# Reading the interface of a minibinder for MobC

The starting design is a 94-residue minibinder that lays two helices against a largely helical surface of its target, the plasmid mobilization relaxosome protein MobC from Gluconobacter.

Target sequence: MVKKSPAAQGRKRDVRVRLPDDQHGEAVAEAARQGVSLSRYVRTVLLEHCLTRRPPDEVASALSSLSRQLSAIGNNLNQIAHVLNAGNHAPVSQVLKDVQAANSETRALLRNLQP

Starting binder sequence: MSRAEKRRRLLELLKEIIENIRQAGRVFEPLKEAAFRLAAAEANAADPDSPDDPDDQAALIARIEREVRRLERELAEHMAYGRELLRQMREVVQ

Co-folded model of the target and the binder:
């Protein structure tokens, strides 16, 4: 049995984790590509995460949520535009274009943050 | 700027733009309702068999049009602010 948190300076502790077969296979393959053992690969990834203090995917998750909300608003605005029989210069049509542009910008940011 | 500082600033900006979009979403149902009322009023005014006074019809249409324009301006303001926040996020990423 291994305690999770190392309490003493310089002590090494075991961590046991169970992975689904496909995830385990992907980790083994990546470690092999890097020329390191699975254990070393896992340790490196964990240490890099801890040192950077970066929660995985939090920013990307927020951007994805924003994109979905903008898409929903755009769909609803398109329905309103049809009801108003709005032309190209109608204020609703302009707001719709702004929503679509904001969604495009959001998706571009999401792509820039992904490895 | 450090990676951790960039991430922190991006999350702060995202919180603000998400709340801004939520506020914009609250305008949607009143605007949709006003749009349907306007379409119905316009159809009634165009109906030669309508018993309604043409001056009353015109006044009703004008009132609904003002409501639609007010709500449209509110949406446009939220969208302009949201796009400015997205611009700031692009600067943080670069």
């Amino acid at each position: 049995m291994v305690k999770k948190s190392p309490a003493a300076q310089g002590r090494k502790r075991d961590v046991r984790v169970r992975l689904p077969d496909d995830q385990h296979g992907e980790a083994v393959a990546e470690a092999a590509r890097q020329g390191v053992s699975l254990s070393r690969y896992v340790r490196t990834v964990l240490l890099e995460h801890c040192l950077t203090r970066r929660p995985p995917d939090e920013v990307a998750s927020a951007l994805s949520s924003l994109s979905r909300q903008l898409s929903a608003i755009g769909n609803n605005l398109n329905q309103i535009a049809h009801v108003l029989n709005a032309g190209n210069h109608a204020p609703v049509s302009q707001v719709l274009k702004d929503v679509q542009a904001a969604n495009s910008e959001t998706r571009a940011l999401l792509r820039n943050l992904q490895p | 700027m450090s990676r951790a500082e960039k991430r922190r600033r991006l999350l702060e900006l995202l919180k603000e733009i998400i709340e801004n979009i939520r506020q914009a979403g609250r305008v949607f149902e009143p605007l949709k309702e006003a749009a349907f009322r306007l379409a119905a009023a316009e159809a009634n005014a165009a109906d030669p068999d309508s018993p309604d006074d043409p001056d009353d019809q015109a006044a009703l249409i004008a009132r609904i049009e003002r409501e639609v324009r007010r709500l449209e301006r509110e949406l446009a303001e939220h969208m302009a602010y949201g796009r400015e926040l997205l611009r700031q996020m692009r600067e943080v990423v670069q």

Along binder helix 1, L10, L11, L14, I17 and I21 cover a strip that includes target V59, A62, L63, L66 and L70. Further on, binder F28, L31, K32, A35 and F36 meet target N76, I80, V83 and L84. Helix 2 runs from target P91 to L109. Salt bridges join binder R7 to target E58, binder R83 to target D98 and E105, and binder R90 to target E105.

All structures and binding changes here are computed predictions, not measurements. Each candidate is built on and compared with the template, the best design so far. Residues belong to the binder unless marked as the target's.

## Candidate 1

Is L14->A + L86->V favourable or unfavourable for binding?

Unfavourable, by prediction, so the template stays. L14 rests against target V59, A62 and L63, and L86 against target A102. Shorter side chains probably bury less nonpolar surface, but the candidate cannot be placed reliably, so its contacts are unknown.

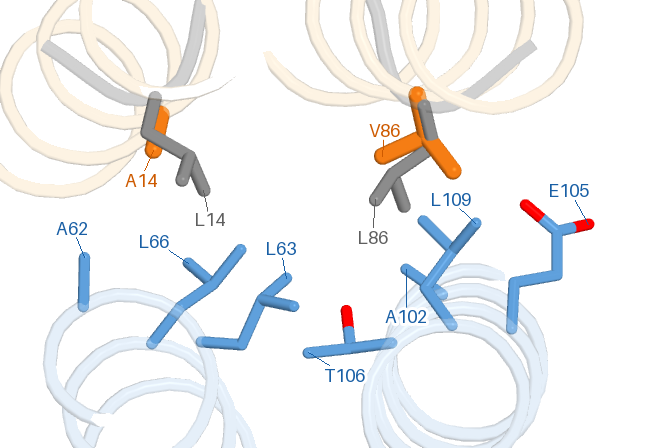
L14->A + L86->V overlaid on the template's pose, with old side chains gray, new ones orange and target residues, including A62, L63 and A102, blue. Only one of the repeated predictions is pictured each time, with dashes for its possible hydrogen bonds; a bond that most other predictions lack is treated as absent in the text.

## Candidate 2

Is K32->I worth making?

Probably not; binding is predicted to fall steeply, and lysine stays. K32 lies against target I80, which might seem a good partner for isoleucine, yet no dependable pose emerges. The site may need lysine's flexible reach or polar tip.

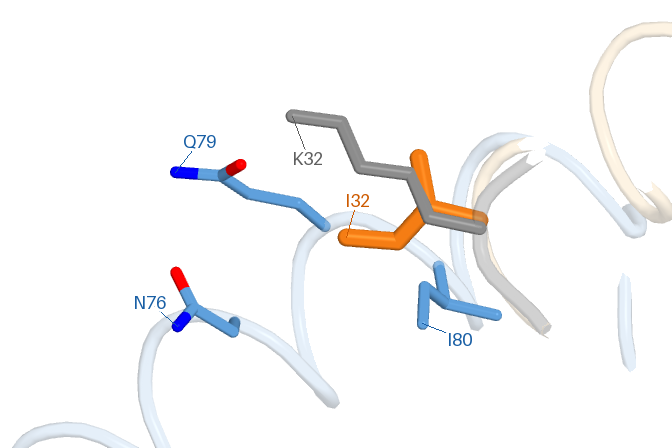
K32->I overlaid on the template's pose beside target N76, Q79 and I80.

## Candidate 3

Does F28->Y + L31->Y push affinity up or down?

Far down, in the prediction, and the pair is dropped. Both original residues touch target I80, and F28 also meets target N76. Two tyrosines may crowd this patch, though without a trustworthy pose that remains a guess.

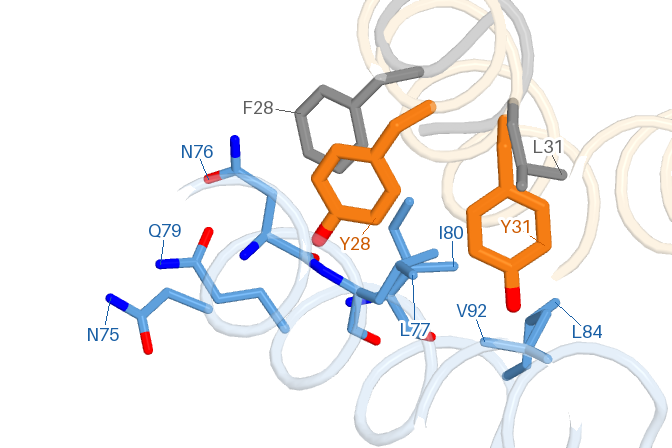
F28->Y + L31->Y overlaid on the template's pose near target N76, L77 and I80.

## Candidate 4

Would I21->M + F28->S be favourable or unfavourable?

Favourable, with a large predicted gain, and this becomes the template. I21 touches only target L70, whereas flexible M21 spreads across target L66, Q69, L70 and I73. S28 replaces aromatic packing with a hydrogen bond to target N76, whose amide now also bonds to binder E29 and K32.

Broader packing and better polar pairing plausibly outweigh the contacts that L10 and M89 lose. Neither substitution can be credited alone.

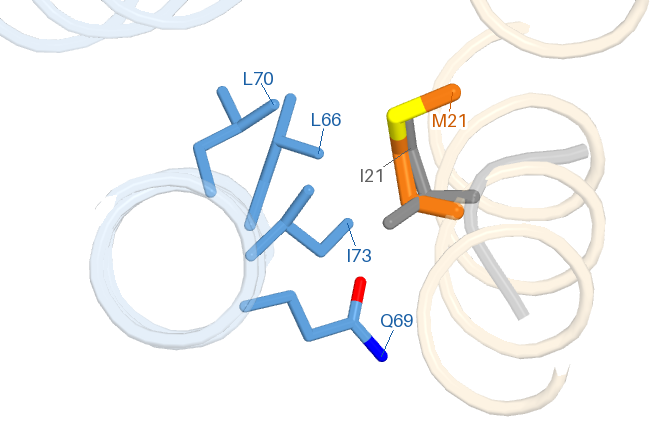
I21->M among target L66, Q69, L70 and I73.

## Candidate 5

Would L86->D be worthwhile?

Probably not; a large loss of binding is predicted, so leucine remains. L86 sits against target A102, while D86 puts a negative charge near target E105. Repulsion between the carboxylates likely compounds the loss of a nonpolar contact.

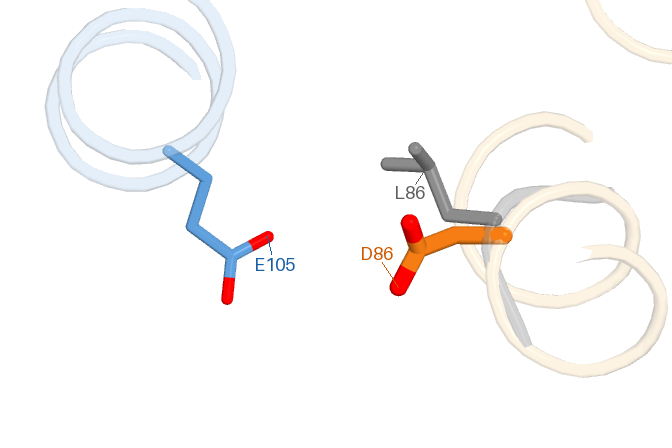
L86->D near target E105, with the old binder overlaid on the new pose.

## Candidate 6

Which way does I17->N move affinity?

Up, according to the prediction, and N17 joins the template. Both side chains touch target L66. Elsewhere, the backbone of I18 gains a hydrogen bond to target Q69 and M89 regains target L109, while L14 and R83 each lose a packing contact. The benefit may be indirect, since the local contact does not explain it.

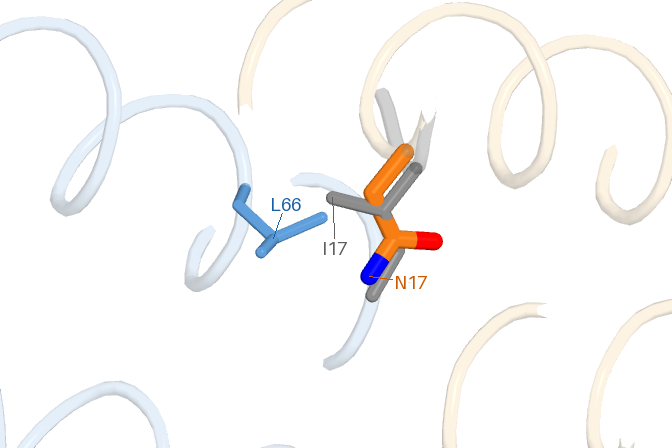
I17->N beside target L66.

## Candidate 7

Is E72->M favourable or unfavourable for binding?

Neither; it is predicted to be neutral and is not kept. E72 touches target V92, and methionine extends this to target P91 and V95. Nonpolar neighbours should suit methionine, but the added contacts bring no clear benefit.

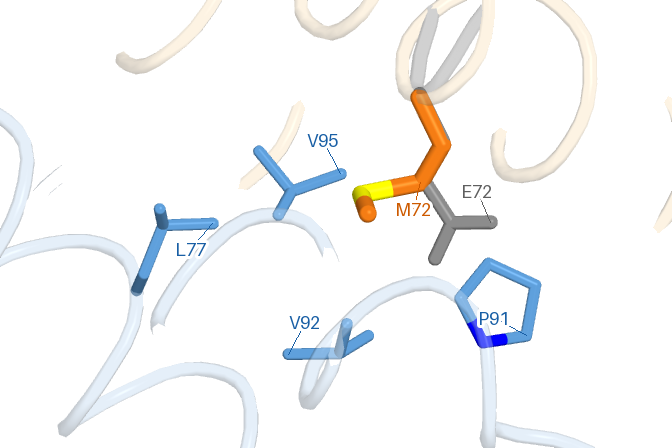
E72->M near target P91, V92 and V95, with the old binder overlaid on the new pose.

## Candidate 8

Is G25->W + V68->S worth adopting?

Not for binding; little change is expected, and the template stands. G25 only grazes target I73, whereas tryptophan lies against target A72 and I73. Position 68 has no lasting target contact either way. The hydrogen bond from I18 to target Q69 disappears, perhaps offsetting the new packing.

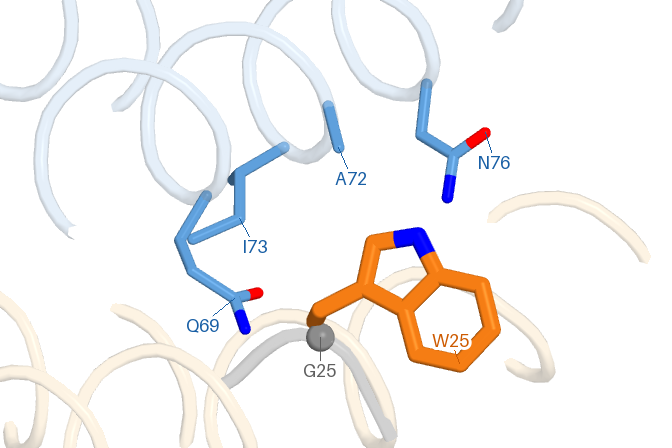
G25->W beside target Q69, A72, I73 and N76.

## Candidate 9

Does L14->Y + R90->M raise or lower affinity?

It lowers predicted affinity sharply, and neither substitution is kept. Y14 holds target A62 but loses leucine's contact with target L63. M90 touches target E105 and L109 but cannot form arginine's salt bridge. A poorly fitting ring, the missing charge or both could be responsible.

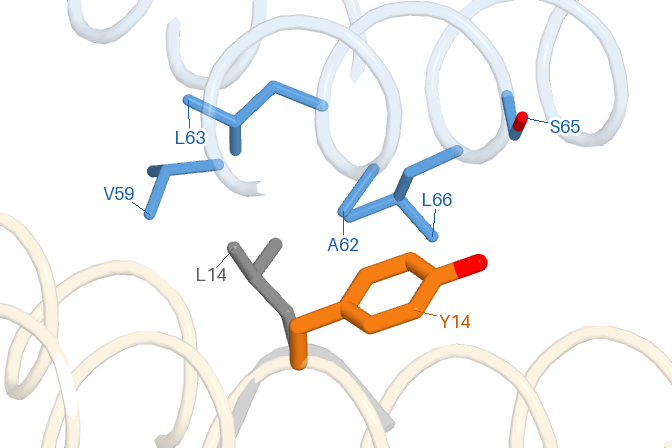
L14->Y among target V59, A62, L63 and L66.

## Candidate 10

Does E72->D + L86->P count as favourable or unfavourable?

Strongly unfavourable in the model, so it is set aside. The shorter D72 only brushes target P91 and V92, and position 86 shifts from target A102 to E105. Proline lacks the backbone NH that a helix uses for hydrogen bonding, so it may distort helix 2, though its effect is not isolated.

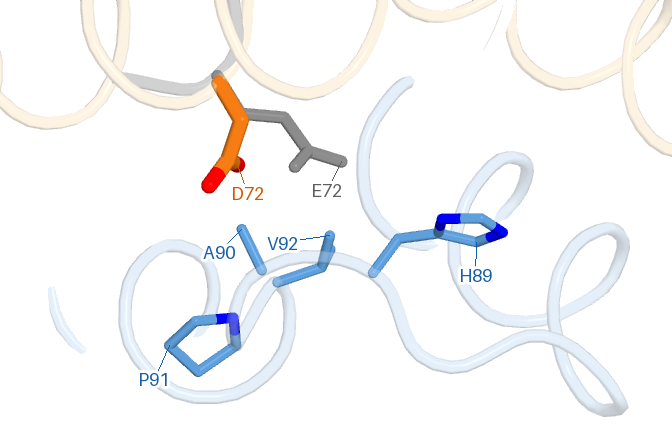
E72->D near target H89, A90, P91 and V92.

## Candidate 11

Would A35->I + M79->N pay off?

Probably not; binding is predicted to fall, leaving the template unchanged. I35 touches target I80 and L84, just as alanine does. N79 gains target V95 and a hydrogen bond to target D98, but gives up target V99. L38 and M89 also lose packing, so the new bond may not repay the lost nonpolar contact.

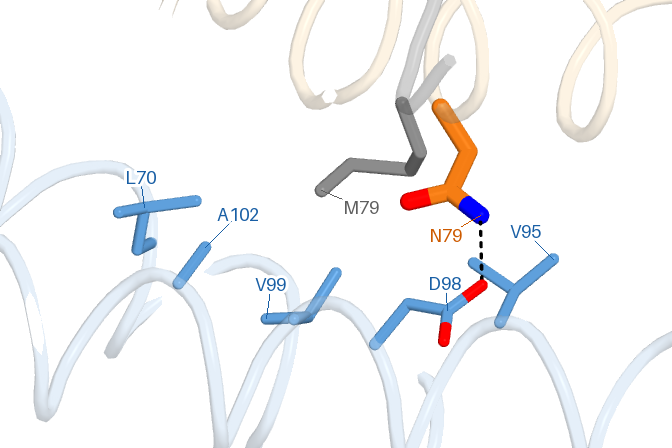
M79->N among target V95, D98 and V99.

## Candidate 12

Does E72->Q + L75->F send affinity up or down?

Down, by a wide predicted margin, and the pair is discarded. Q72 nearly loses target V92. F75 keeps leucine's partners, target L77 and V95, and adds target I73 and V99. However, A35 loses target I80 and L38 loses target L84, suggesting that the ring may unsettle the neighbouring helix.

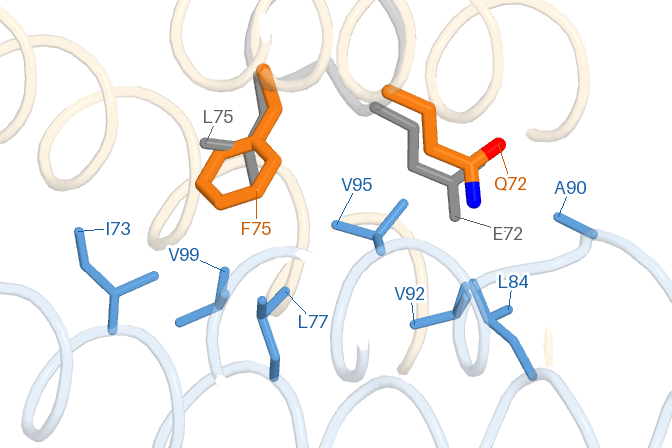
E72->Q + L75->F near target I73, L77, V92, V95 and V99.

## Candidate 13

Is A39->I + L86->T favourable or unfavourable?

Unfavourable for predicted binding, so the template holds. I39 reaches target V83 and L84, where alanine hardly makes contact, but its neighbour L38 loses target L84. The smaller, polar T86 meets target E105 instead of A102. These losses may outweigh what isoleucine adds.

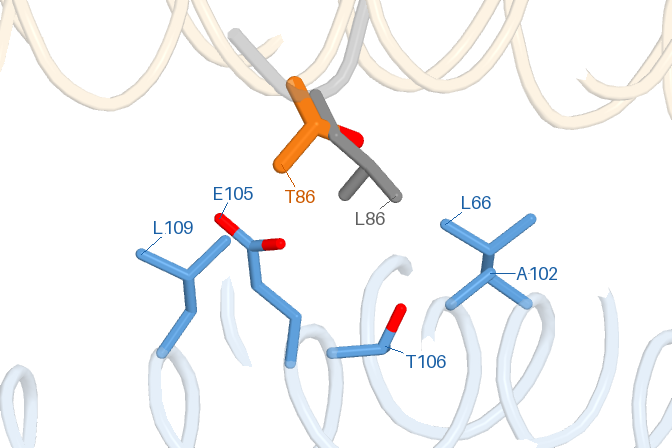
L86->T beside target A102, E105 and T106.

## Candidate 14

Is there anything to gain from A76->F + L86->W?

Probably not; weaker binding is expected, and neither is adopted. Position 76 only skims target V95 with either side chain. W86 keeps target A102 and adds target L66 and E105, but binder I18, L75 and M89 each lose a contact. Accommodating the extra bulk may loosen the fit elsewhere.

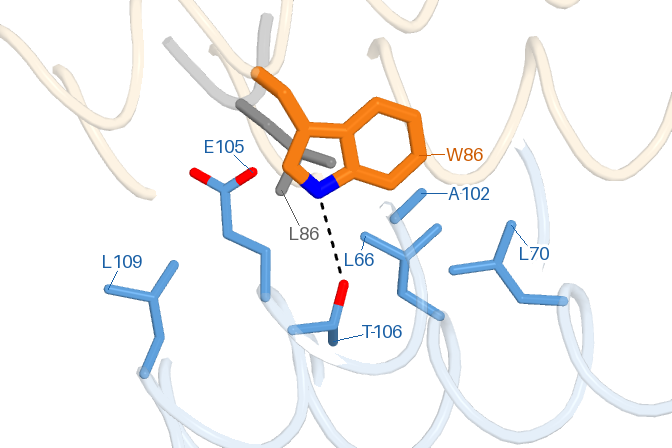
L86->W among target L66, A102, E105 and L109.

## Candidate 15

Does E29->D push affinity up or down?

Neither direction, the prediction suggests, and E29 stays. Glutamate scarcely touches target N76 in this template, while aspartate forms a hydrogen bond with it. K32 meanwhile switches its hydrogen bond from target N76 to Q79, so the polar network seems to rearrange without improving.

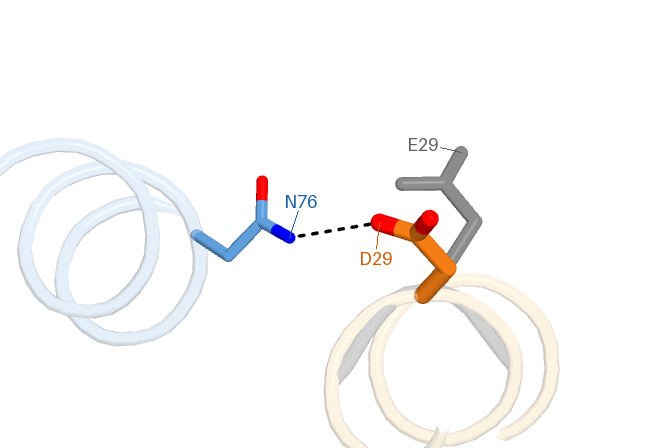
E29->D beside target N76.

## Candidate 16

Would R7->N be favourable or unfavourable?

Neither; modelled binding is about the same, and R7 is retained. Asparagine preserves the contact with target V59 but loses the salt bridge, which in this template goes to target D57. That charge pair at the end of the interface appears dispensable.

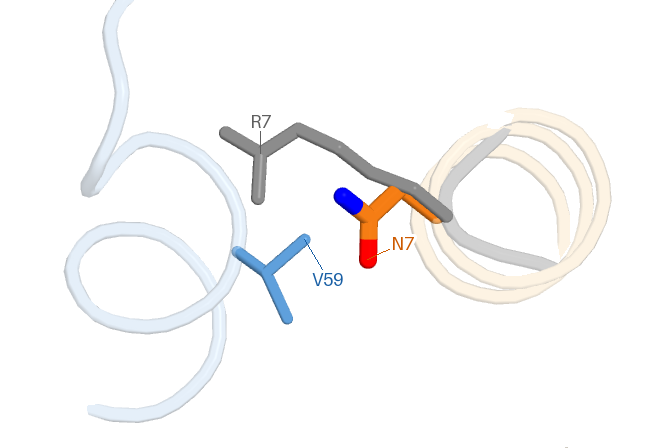
R7->N near target V59, with the old binder overlaid on the new pose.

## Candidate 17

Is I18->N + M79->I worth making?

Probably, yes. A gain in binding is predicted, and both enter the template. I18 rests on target A62 and L66, with a backbone hydrogen bond to target Q69. N18 still touches target L66 and forms hydrogen bonds with target S65 and Q69 and the backbone of target A62 and L66.

Like methionine, I79 lies against target D98 and V99. The amide's ability to donate and accept hydrogen bonds is an attractive explanation, but the two substitutions are not tested separately.

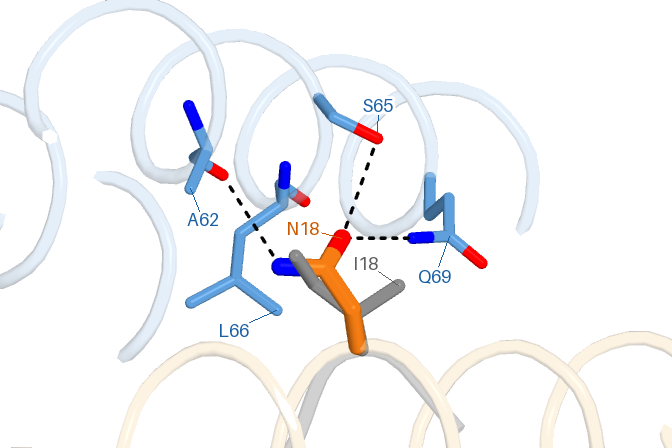
I18->N among target A62, S65, L66 and Q69.

## Candidate 18

Which way does A24->Y + R83->K move affinity?

Steeply down, by prediction, so neither is carried forward. Y24 packs against target I73 and L77, far beyond alanine's faint contact. R83 forms salt bridges with target D98 and E105 and touches target A102, whereas lysine keeps only target D98. N18 also loses its bonds to the target backbone. The cost could come from tyrosine's bulk or from losing arginine's broad charged group.

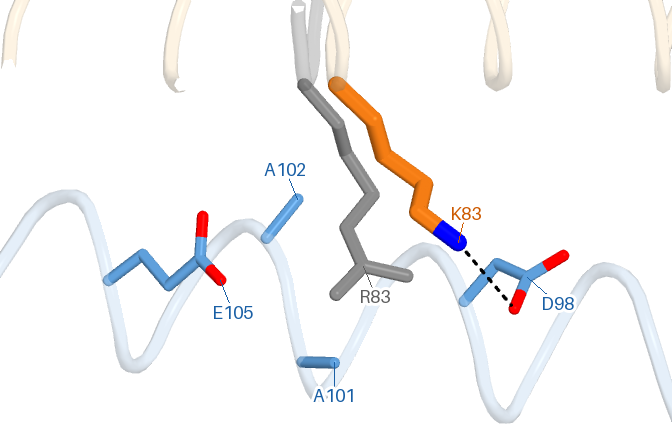
R83->K near target D98, A101, A102 and E105.

## Candidate 19

Is R90->Q favourable or unfavourable for binding?

Neither; it looks neutral in the prediction, and R90 stays. Glutamine gives up the salt bridge to target E105 but still touches target L109, which binder V93 now reaches too. Either the bridge matters little or the added packing compensates.

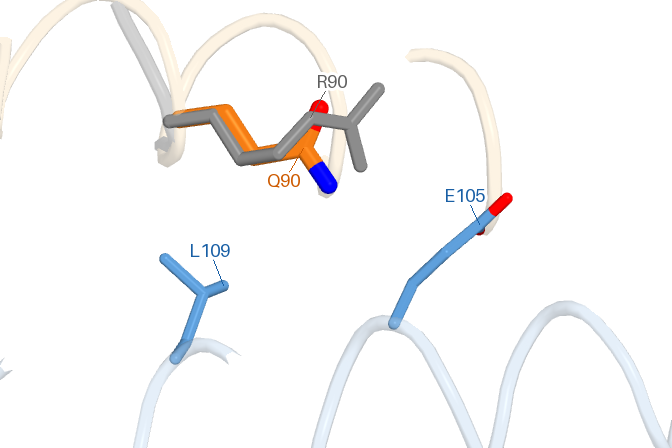
R90->Q near target E105 and L109, with the old binder overlaid on the new pose.

## The resulting design

Candidate 17 is the best overall, carrying I17->N + I18->N + I21->M + F28->S + M79->I. Its predicted binding is far better than that of the starting design, and its interface is modelled with confidence.

Final binder sequence: MSRAEKRRRLLELLKENNENMRQAGRVSEPLKEAAFRLAAAEANAADPDSPDDPDDQAALIARIEREVRRLERELAEHIAYGRELLRQMREVVQ

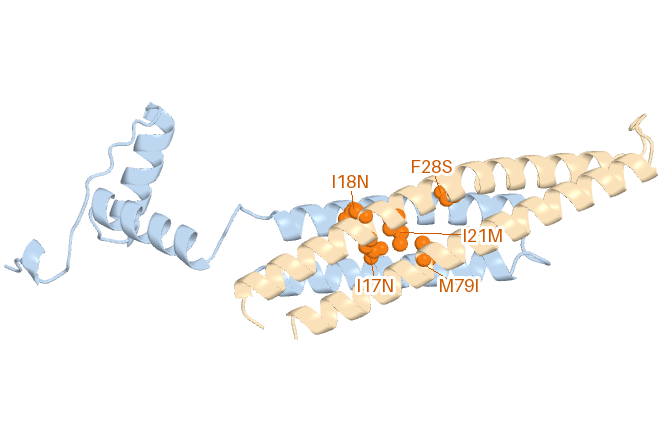
The final complex, with the target pale blue, the binder pale orange and side chains that differ from the start as orange spheres.

## What MobC wants from a binder

The predictions favour nonpolar side chains of moderate size along the target's hydrophobic strip. On helix 1, L11, L14 and M21 cover the stretch from target V59 to L70, while binder L31, A35, F36 and L38 cover target I80, V83 and L84. On helix 2, L75, I79, L86 and M89 follow target V95, V99, A102 and L109.

They also favour hydrogen-bonding partners for the polar residues beside that strip: asparagine at 18 for target S65 and Q69, and serine at 28 and lysine at 32 for target N76. N18 and S28 each arrive with a second substitution, whereas N17 improves predicted binding alone. Arginine at 83 suits the acidic pair of target D98 and E105. Positions 7, 29, 72 and 90 each tolerate the single substitution tried there.

The predictions argue most directly against aspartate at 86, close to target E105, and isoleucine at 32. Every candidate that replaces L14 or L86 fares worse, as do those with aromatic rings at 24, 31 or 75, although most of that evidence comes from pairs. Extra contacts are no guarantee of better predicted binding, particularly when existing packing or hydrogen bonds are lost in exchange.